# A nanobody against an ArsR-type helix-turn-helix protein

A leucine on a helix near the target's C terminus sits at the centre of this site, ringed by the nanobody's framework, CDR2 and CDR3. The target is a bacterial HTH arsR-type domain-containing protein. All structures and binding outcomes here are computed, not measured.

Target sequence: MEQQALQFKALGDLTRLRLAALLAVNGETCVCHLARALGEPDYKISRHLTVLRSAGLVEARRQGTWMHYRLSSAQSDFDQRLREFLREALEGLPVVREDLERMLAKCCEVK

Starting nanobody: EVQLVESGGGLVQPGGSLRLSCAASGSIDSNNAMAWYRQAPGKGRELVAGIFGGHVPIYADSVKGRFTISRDNAKNTLYLQMNSLRPEDTAVYYCAFVYFGSSGPGAEYYWGQGTLVTVSS

The predicted pose of the binder on its target:
Amino acid sequence: MEQQALQFKALGDLTRLRLAALLAVNGETCVCHLARALGEPDYKISRHLTVLRSAGLVEARRQGTWMHYRLSSAQSDFDQRLREFLREALEGLPVVREDLERMLAKCCEVK
Amino acid sequence: EVQLVESGGGLVQPGGSLRLSCAASGSIDSNNAMAWYRQAPGKGRELVAGIFGGHVPIYADSVKGRFTISRDNAKNTLYLQMNSLRPEDTAVYYCAFVYFGSSGPGAEYYWGQGTLVTVSS
């Protein structure tokens, strides 16, 4: 039960909940795209992702100078149900839809 | 590697409808986004609509209520139903496959060649 309690504490923050939703919907994503989606500086987003990683909710992968994050693989029925909940319950919320739109709009530079 | 082929563009009167199609081939990950962008003469390329995970649609404000994006996962084809077309919708429409897990700060875009939509009397 200690791990599950840590995970709920980590998700008990608006920013971290939005990050978890984006990762559940989009899959593995570079920290820069997550920051642009939420409209926050990279360092703030990295800090929140570290909290999620410490709780075992996300995994980090370094590729060159960039950090990529994804939801960690499910290791139990609890893990599987939590990941399904994050995707299914949050993907329809207006704030998450707006975050997703910013990912697509901001990544398409006009130059 | 992804290849995208758009079709369905053409000339239509204001108030008319068109349906754009984008057939995708190659290695497609269902966790990536597909989207329609458009570029009018003298303007930058702008987002029209996107779909995440094959079922989470998003729309630019200018097309909400008039355009509908959808994806047929069995055919690996992206659609854009465009209703109530206006002259300002005139542009080259591009299908895109967008991968956010690339090794750089920019997303990886795979573009089609574009299909021209002209809305004129």

Numbering is sequential along each chain and follows no antibody scheme. The central leucine is target Leu104. Replacements are always in the binder, and the residues they touch are the target's. Each design is compared with the parent sequence, the best so far, and replacements carry forward only where stated.

## The central helix and the CDR3 loop

The first design is Ile58Leu/Phe100Tyr. In CDR2, Ile58 lies against target Arg97, Leu100, Glu101 and Leu104. In CDR3, Phe100 contacts Asn26, His33, Met103 and Leu104 and pairs backbones with Cys30. The prediction places this design below the parent sequence. Leu58 keeps only Arg97 and Leu100, while Tyr100 hydrogen-bonds to the helix backbone but loses Asn26 and Cys30. The new bonds apparently fail to repay the lost contacts.

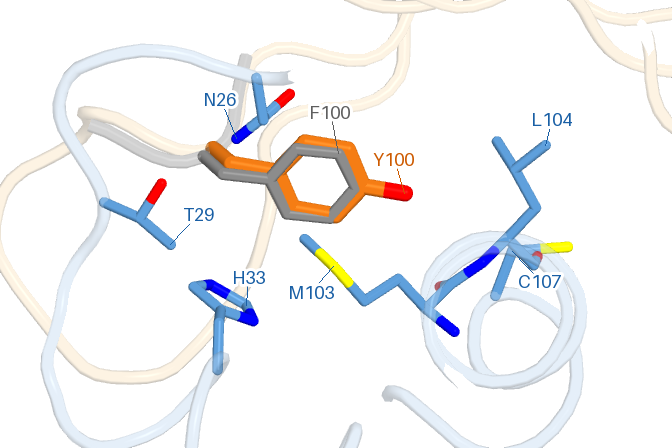
Phe100Tyr, old side chain gray and new orange, with target residues including Asn26, His33 and Met103 in blue. The close-ups each come from a single predicted structure, whose polar contacts are dashed; the text follows the consensus of the predictions, so the two can differ.

Ser103Asn/Ala107Leu changes CDR3 residues that graze the target, the serine at Gln63, Trp66 and His68, the alanine at His33. Predicted affinity is retained. Leu107 now rests on His33, probably too peripheral a gain to matter.

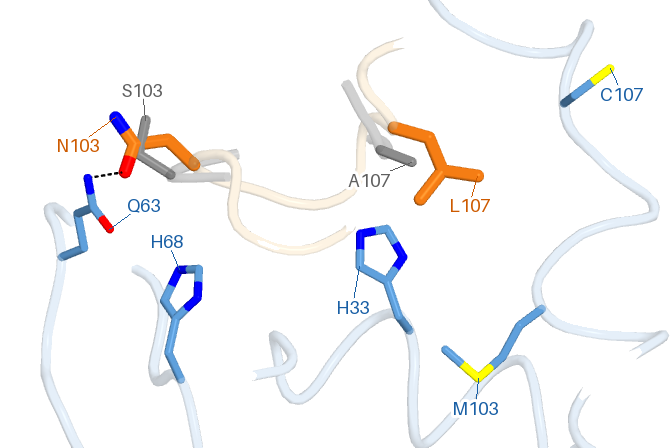
Ser103Asn/Ala107Leu beside target His33, Gln63 and His68.

Ile58Ala/Phe100Tyr revisits the isoleucine and phenylalanine flanking target Leu104. The expected effect is weaker binding. Ala58 reaches only Glu101, and Tyr100 only His33 and Met103, so lost packing at either position could be responsible.

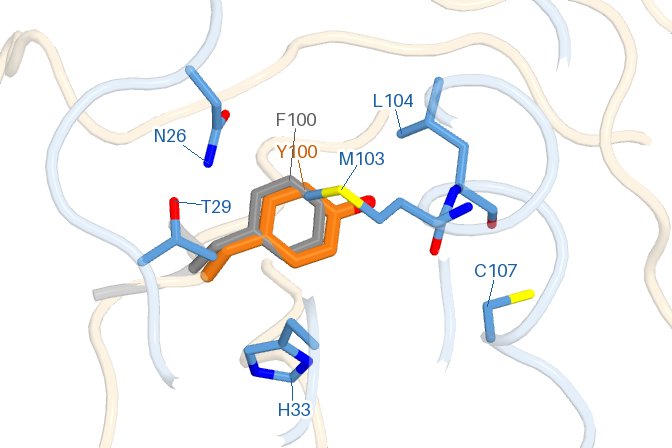
Phe100Tyr among target Asn26, His33, Met103 and Leu104.

## Around the rim of the helix

In Ala33Leu/His55Tyr/Tyr109Trp, the original CDR1 alanine brushes target Leu104, His55 in CDR2 hydrogen-bonds to Glu91, and Tyr109 in CDR3 lies on Cys107 and bonds to its backbone. Modelling puts the design far below the parent sequence. It cannot be placed reliably, so crowding by the larger side chains is only a guess.

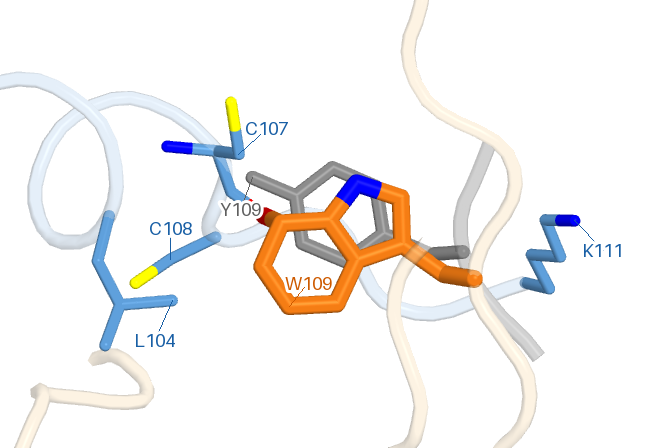
Tyr109Trp near target Leu104, Cys107 and Cys108.

Gly53Tyr/Gly106Phe adds rings at a CDR2 glycine with no steady partner and a CDR3 glycine that skims target His33. Computed affinity is about unchanged. Tyr53 grazes Val25 and Phe106 meets Lys111, while binder Arg45 leaves Cys108. These edges seem to have room to spare.

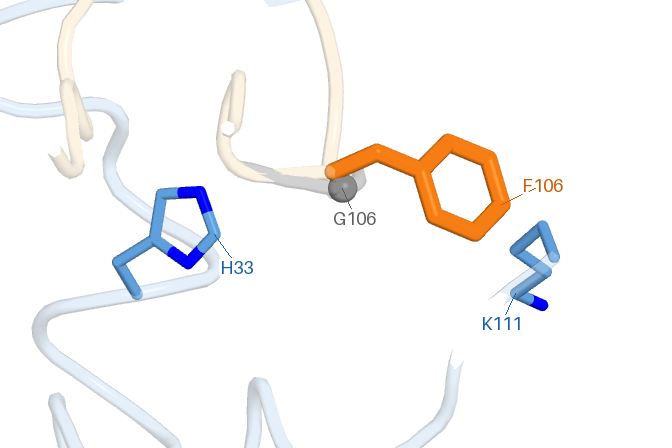
Gly106Phe with target His33 and Lys111.

Val98Arg/Ser103Met replaces a CDR3 valine lying on target Leu104 and the serine near Gln63. Binding is predicted to be neither stronger nor weaker. Arg98 hydrogen-bonds to the Leu104 backbone and Met103 settles against Gln63, perhaps offsetting the valine's lost packing.

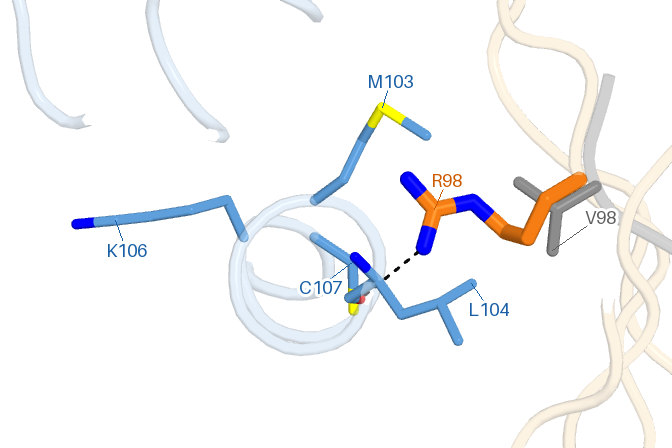
Val98Arg beside target Met103, Leu104 and Cys107.

## CDR2 against the helix, and the flanking loops

Gly50Glu/Pro57Gln alters CDR2, where Gly50 just reaches target Leu104 and the Pro57 backbone hydrogen-bonds to Arg97. The prediction falls far below the parent sequence, with no dependable pose. Forcing a charge against the leucine is a plausible cause, though the proline's loss may contribute.

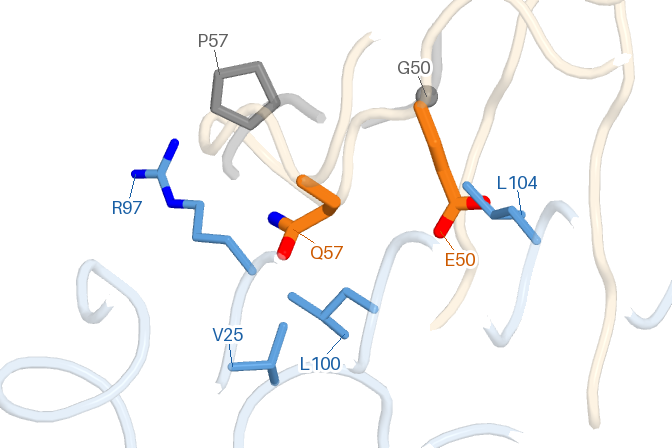
Gly50Glu/Pro57Gln laid onto the parent's pose, near target Arg97, Leu100 and Leu104.

Gly50Ser/Tyr109Leu changes the same glycine and the tyrosine on target Cys107. Predicted affinity drops. Ser50 still only grazes Leu104, Leu109 shifts to Cys108, and binder framework Tyr37 loses its hydrogen bond to the Leu104 backbone, suggesting that the helix sits differently.

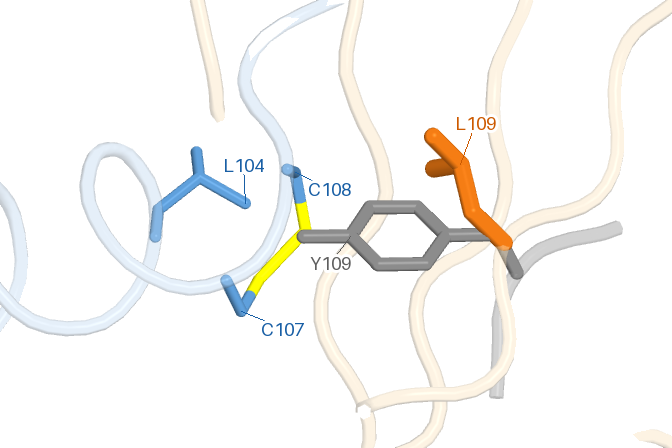
Tyr109Leu with target Leu104, Cys107 and Cys108.

Pro57Ser/Ser102Asp replaces residues whose backbones bond to target Arg97 and His68, respectively. Expected binding stays about the same. Ser57 keeps its bond, which needs no particular side chain. Asp102, in CDR3, merely brushes Gln63 and His68, so its former bond appears dispensable.

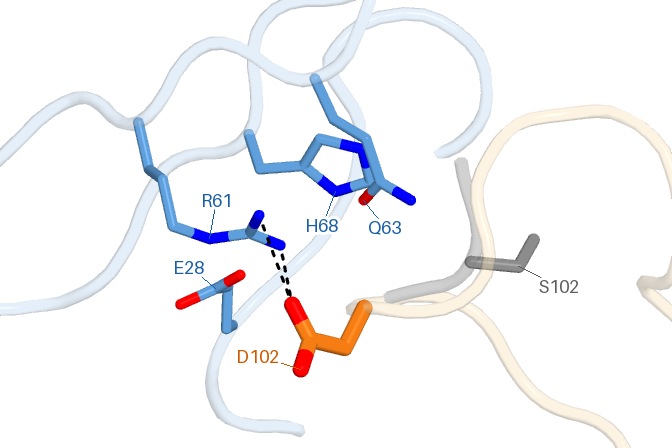
Ser102Asp near target Arg61, Gln63 and His68.

Gly50Ser/Phe52Trp/Ser103Met combines changes near target Leu104 and Gln63 with one at CDR2's Phe52, which nestles among target Val25, Asn26, Leu100 and Leu104. The calculation ranks it below the parent sequence. Trp52 gains Met103 but gives up Val25 and Asn26, and binder Tyr37 switches its bond from Leu104 to Ala105. The indole may be too large, although both Ser50 designs lose that Tyr37 bond.

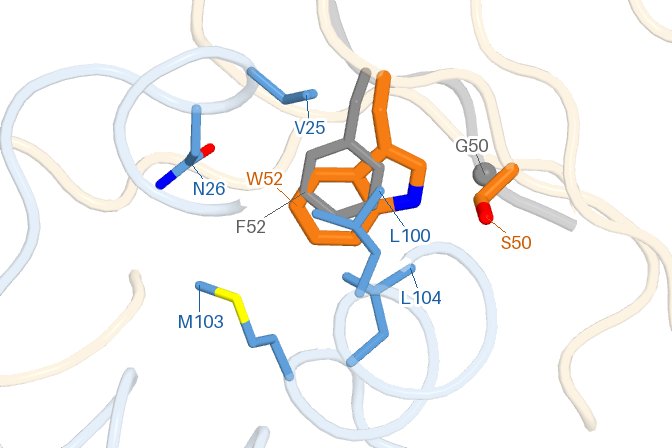
Gly50Ser/Phe52Trp among target Val25, Asn26, Leu100 and Leu104.

Asn31Thr/Phe52Arg/Gly104Ala changes that phenylalanine again, with light contacts from CDR1 to target Asn26 and Gly27 and from CDR3 to Cys30, Cys32 and Trp66. Predicted affinity is greatly diminished. No trustworthy complex emerges, but arginine would plausibly suit the ring's largely nonpolar seat poorly.

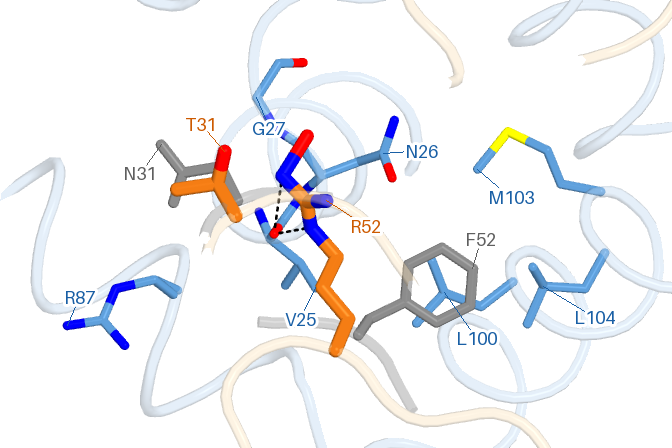
Asn31Thr/Phe52Arg near target Val25, Asn26, Gly27 and Leu100.

Gly50Arg/Pro57Glu returns to the positions facing target Leu104 and Arg97. Binding is expected to be much weaker, and the pose is again unresolved. Designs with either charge at position 50 fare badly, which suggests limited room, although both also replace Pro57.

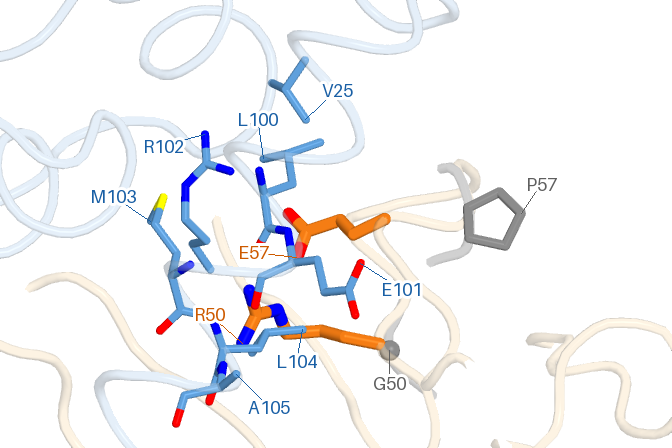
Gly50Arg/Pro57Glu laid onto the parent's pose, beside target Leu100, Glu101 and Leu104.

Ile58Lys/Tyr59Arg/Ser102Asp replaces the isoleucine on the helix, its neighbour grazing target Glu101, and the serine bonded to His68. Modelling places it far below the parent sequence, without a reliable pose. Since Asp102 is tolerated earlier, suspicion falls on the new CDR2 charges.

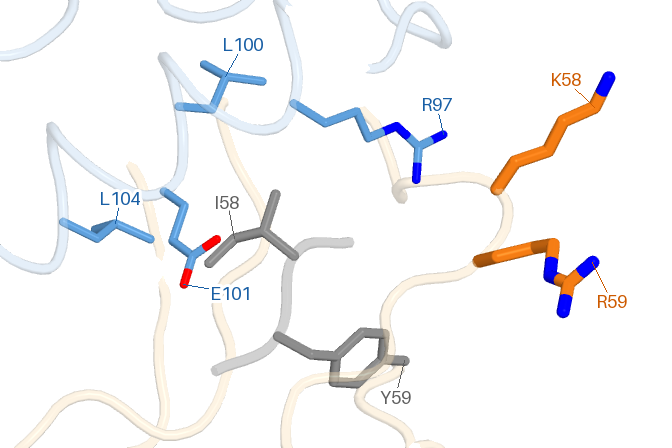
Ile58Lys/Tyr59Arg laid onto the parent's pose, with target Arg97, Leu100, Glu101 and Leu104.

## The target's strands and the helix face

Asn31His/Ser102Asp alters the light contact with target Asn26 and Gly27 and the bond to His68. Computed affinity holds. His31 skims Asn26, and Asp102 approaches Arg61 without forming a salt bridge, so both positions look peripheral.

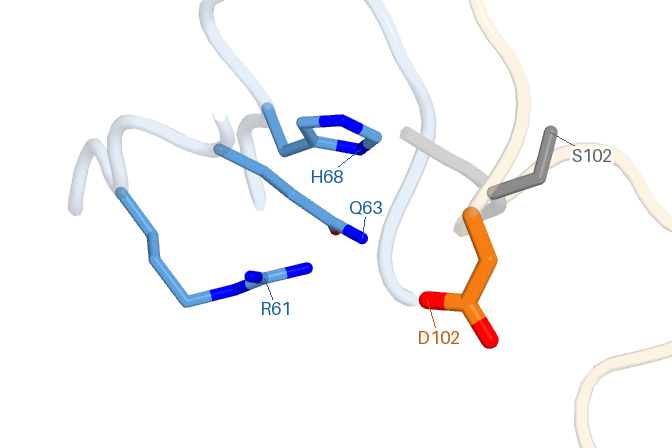
Ser102Asp beside target Arg61, Gln63 and His68.

Ala35Gly/Ile58Thr trims a CDR1 alanine that just meets target Leu104, along with the isoleucine spanning Arg97 to Leu104. The predicted effect is weaker binding. Gly35 has no steady contact and Thr58 keeps only Glu101, probably leaving the helix's nonpolar face less covered.

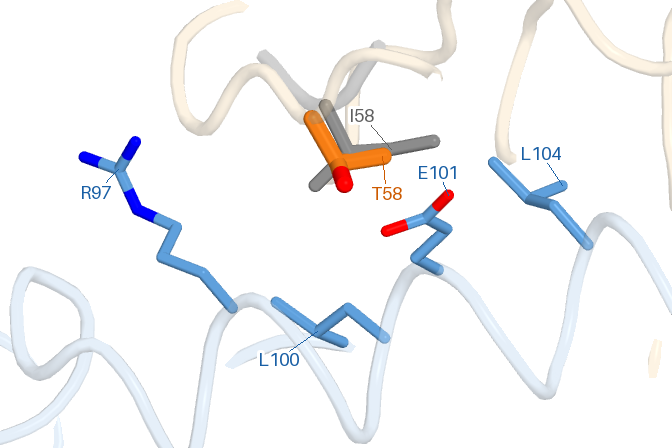
Ile58Thr against target Arg97, Leu100, Glu101 and Leu104.

Tyr59Asn/Ser102Tyr/Gly106Asp changes residues beside target Glu101, His68 and His33, respectively. The prediction is level with the parent sequence. Tyr102 keeps the backbone bond and Asp106 forms a salt bridge with target Lys106, while binder Arg45 leaves Cys108. An ion pair at the rim may gain little in competition with water.

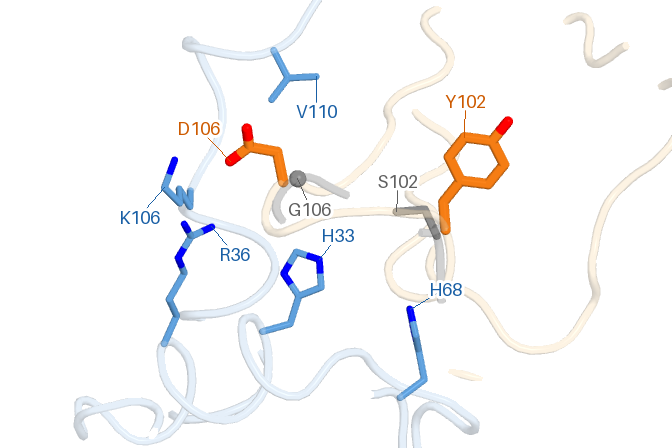
Ser102Tyr/Gly106Asp near target His33, His68 and Lys106.

## Either side of the central leucine

Phe52Tyr/Ile58Val changes the ring between target Val25 and Leu104 and the isoleucine along the helix. Predicted affinity improves, and this becomes the parent sequence. Tyr52 keeps the ring's contacts, adds Met103 and hydrogen-bonds to the backbone of target Leu100. Val58 releases Leu104 but holds Arg97, Leu100 and Glu101. The added hydroxyl may explain the gain, but neither replacement is tested alone.

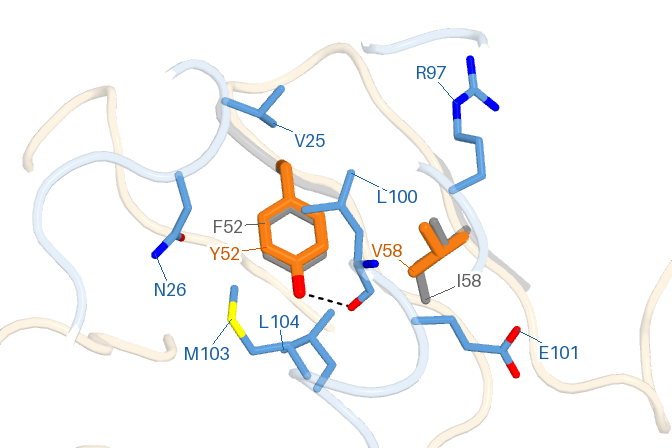
Phe52Tyr/Ile58Val among target Val25, Arg97, Leu100, Met103 and Leu104.

Gly54Ser/Phe100Leu/Tyr109Arg replaces a CDR2 glycine lacking steady contacts, the phenylalanine on target Asn26, His33, Met103 and Leu104, and the tyrosine on Cys107. Binding is expected to strengthen, and all three replacements join the parent sequence. Ser54 hydrogen-bonds to the Val25 backbone. Binder Leu100 trades Leu104 for Cys107 and, unlike tyrosine there, contacts Asn26 and pairs backbones with Cys30. Arg109 lies along Cys107 and Cys108, while binder Ser103 and Pro105 gain bonds to Gln63 and Arg36. CDR3 may be better seated, though the credit cannot be divided.

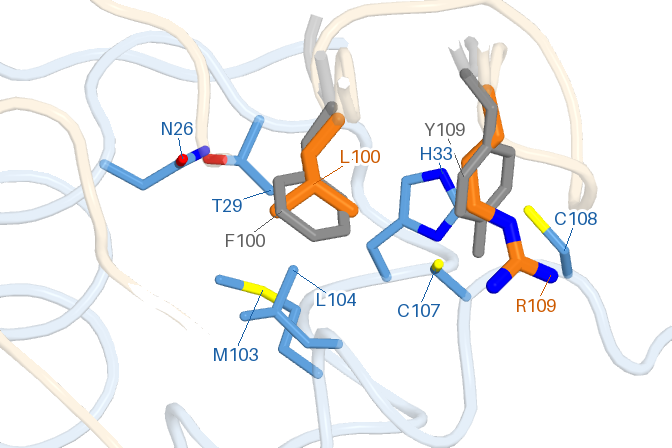
Phe100Leu/Tyr109Arg with target Asn26, His33, Met103, Cys107 and Cys108.

In Ala33Pro/Ser103Pro/Gly106Glu, the original alanine grazes target Leu104, the serine bonds to Gln63, and the glycine skims His33 and Cys107. Modelling puts it level with the parent sequence, which stays. Pro33 meets Leu104 and Pro103 covers Gln63, Trp66 and His68, but binder Pro105 loses its bond to target Arg36, whose charge now lies near binder Arg109. Gains and losses seem to cancel.

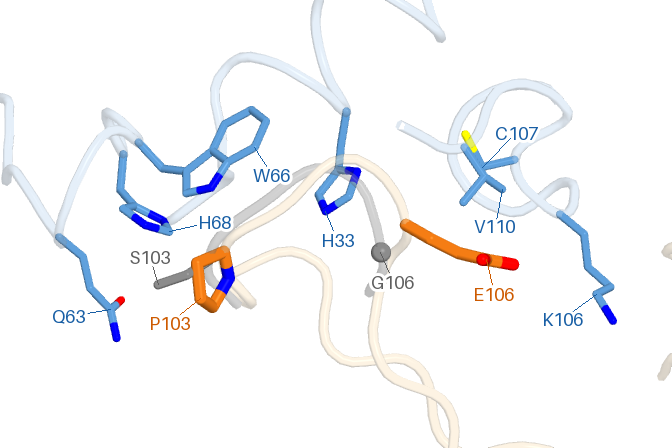
Ser103Pro/Gly106Glu near target His33, Gln63, Trp66 and Lys106.

## The whole interface

The best design carries Phe52Tyr/Gly54Ser/Ile58Val/Phe100Leu/Tyr109Arg. Its predicted binding is far better than the starting nanobody's, with moderate confidence in the modelled interface.

Final nanobody: EVQLVESGGGLVQPGGSLRLSCAASGSIDSNNAMAWYRQAPGKGRELVAGIYGSHVPVYADSVKGRFTISRDNAKNTLYLQMNSLRPEDTAVYYCAFVYLGSSGPGAERYWGQGTLVTVSS

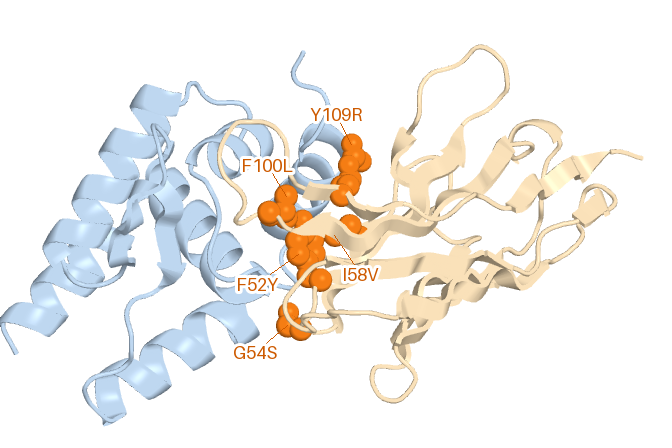
The final complex, target pale blue and binder pale orange, with side chains that differ from the start as orange spheres.

The predictions favor a close, mostly nonpolar collar around target Leu104, formed by binder Leu47, Tyr52 and Val98, with Tyr37 bonding to its backbone. In CDR2 they favor tyrosine at 52, a small hydrogen-bonding residue at 54, and valine or isoleucine at 58. In CDR3 they favor leucine at 100 and a long side chain such as arginine at 109, lying along the target's cysteines. These preferences all come from combined replacements.

Binder positions 102, 103 and 106 accept varied chemistry with little predicted return. The predictions argue against replacing Gly50, putting positive charge at 52 or 58, or using tryptophan at 52 or tyrosine at 100. New polar contacts appear most useful when they reach the target's backbone and leave the surrounding packing intact.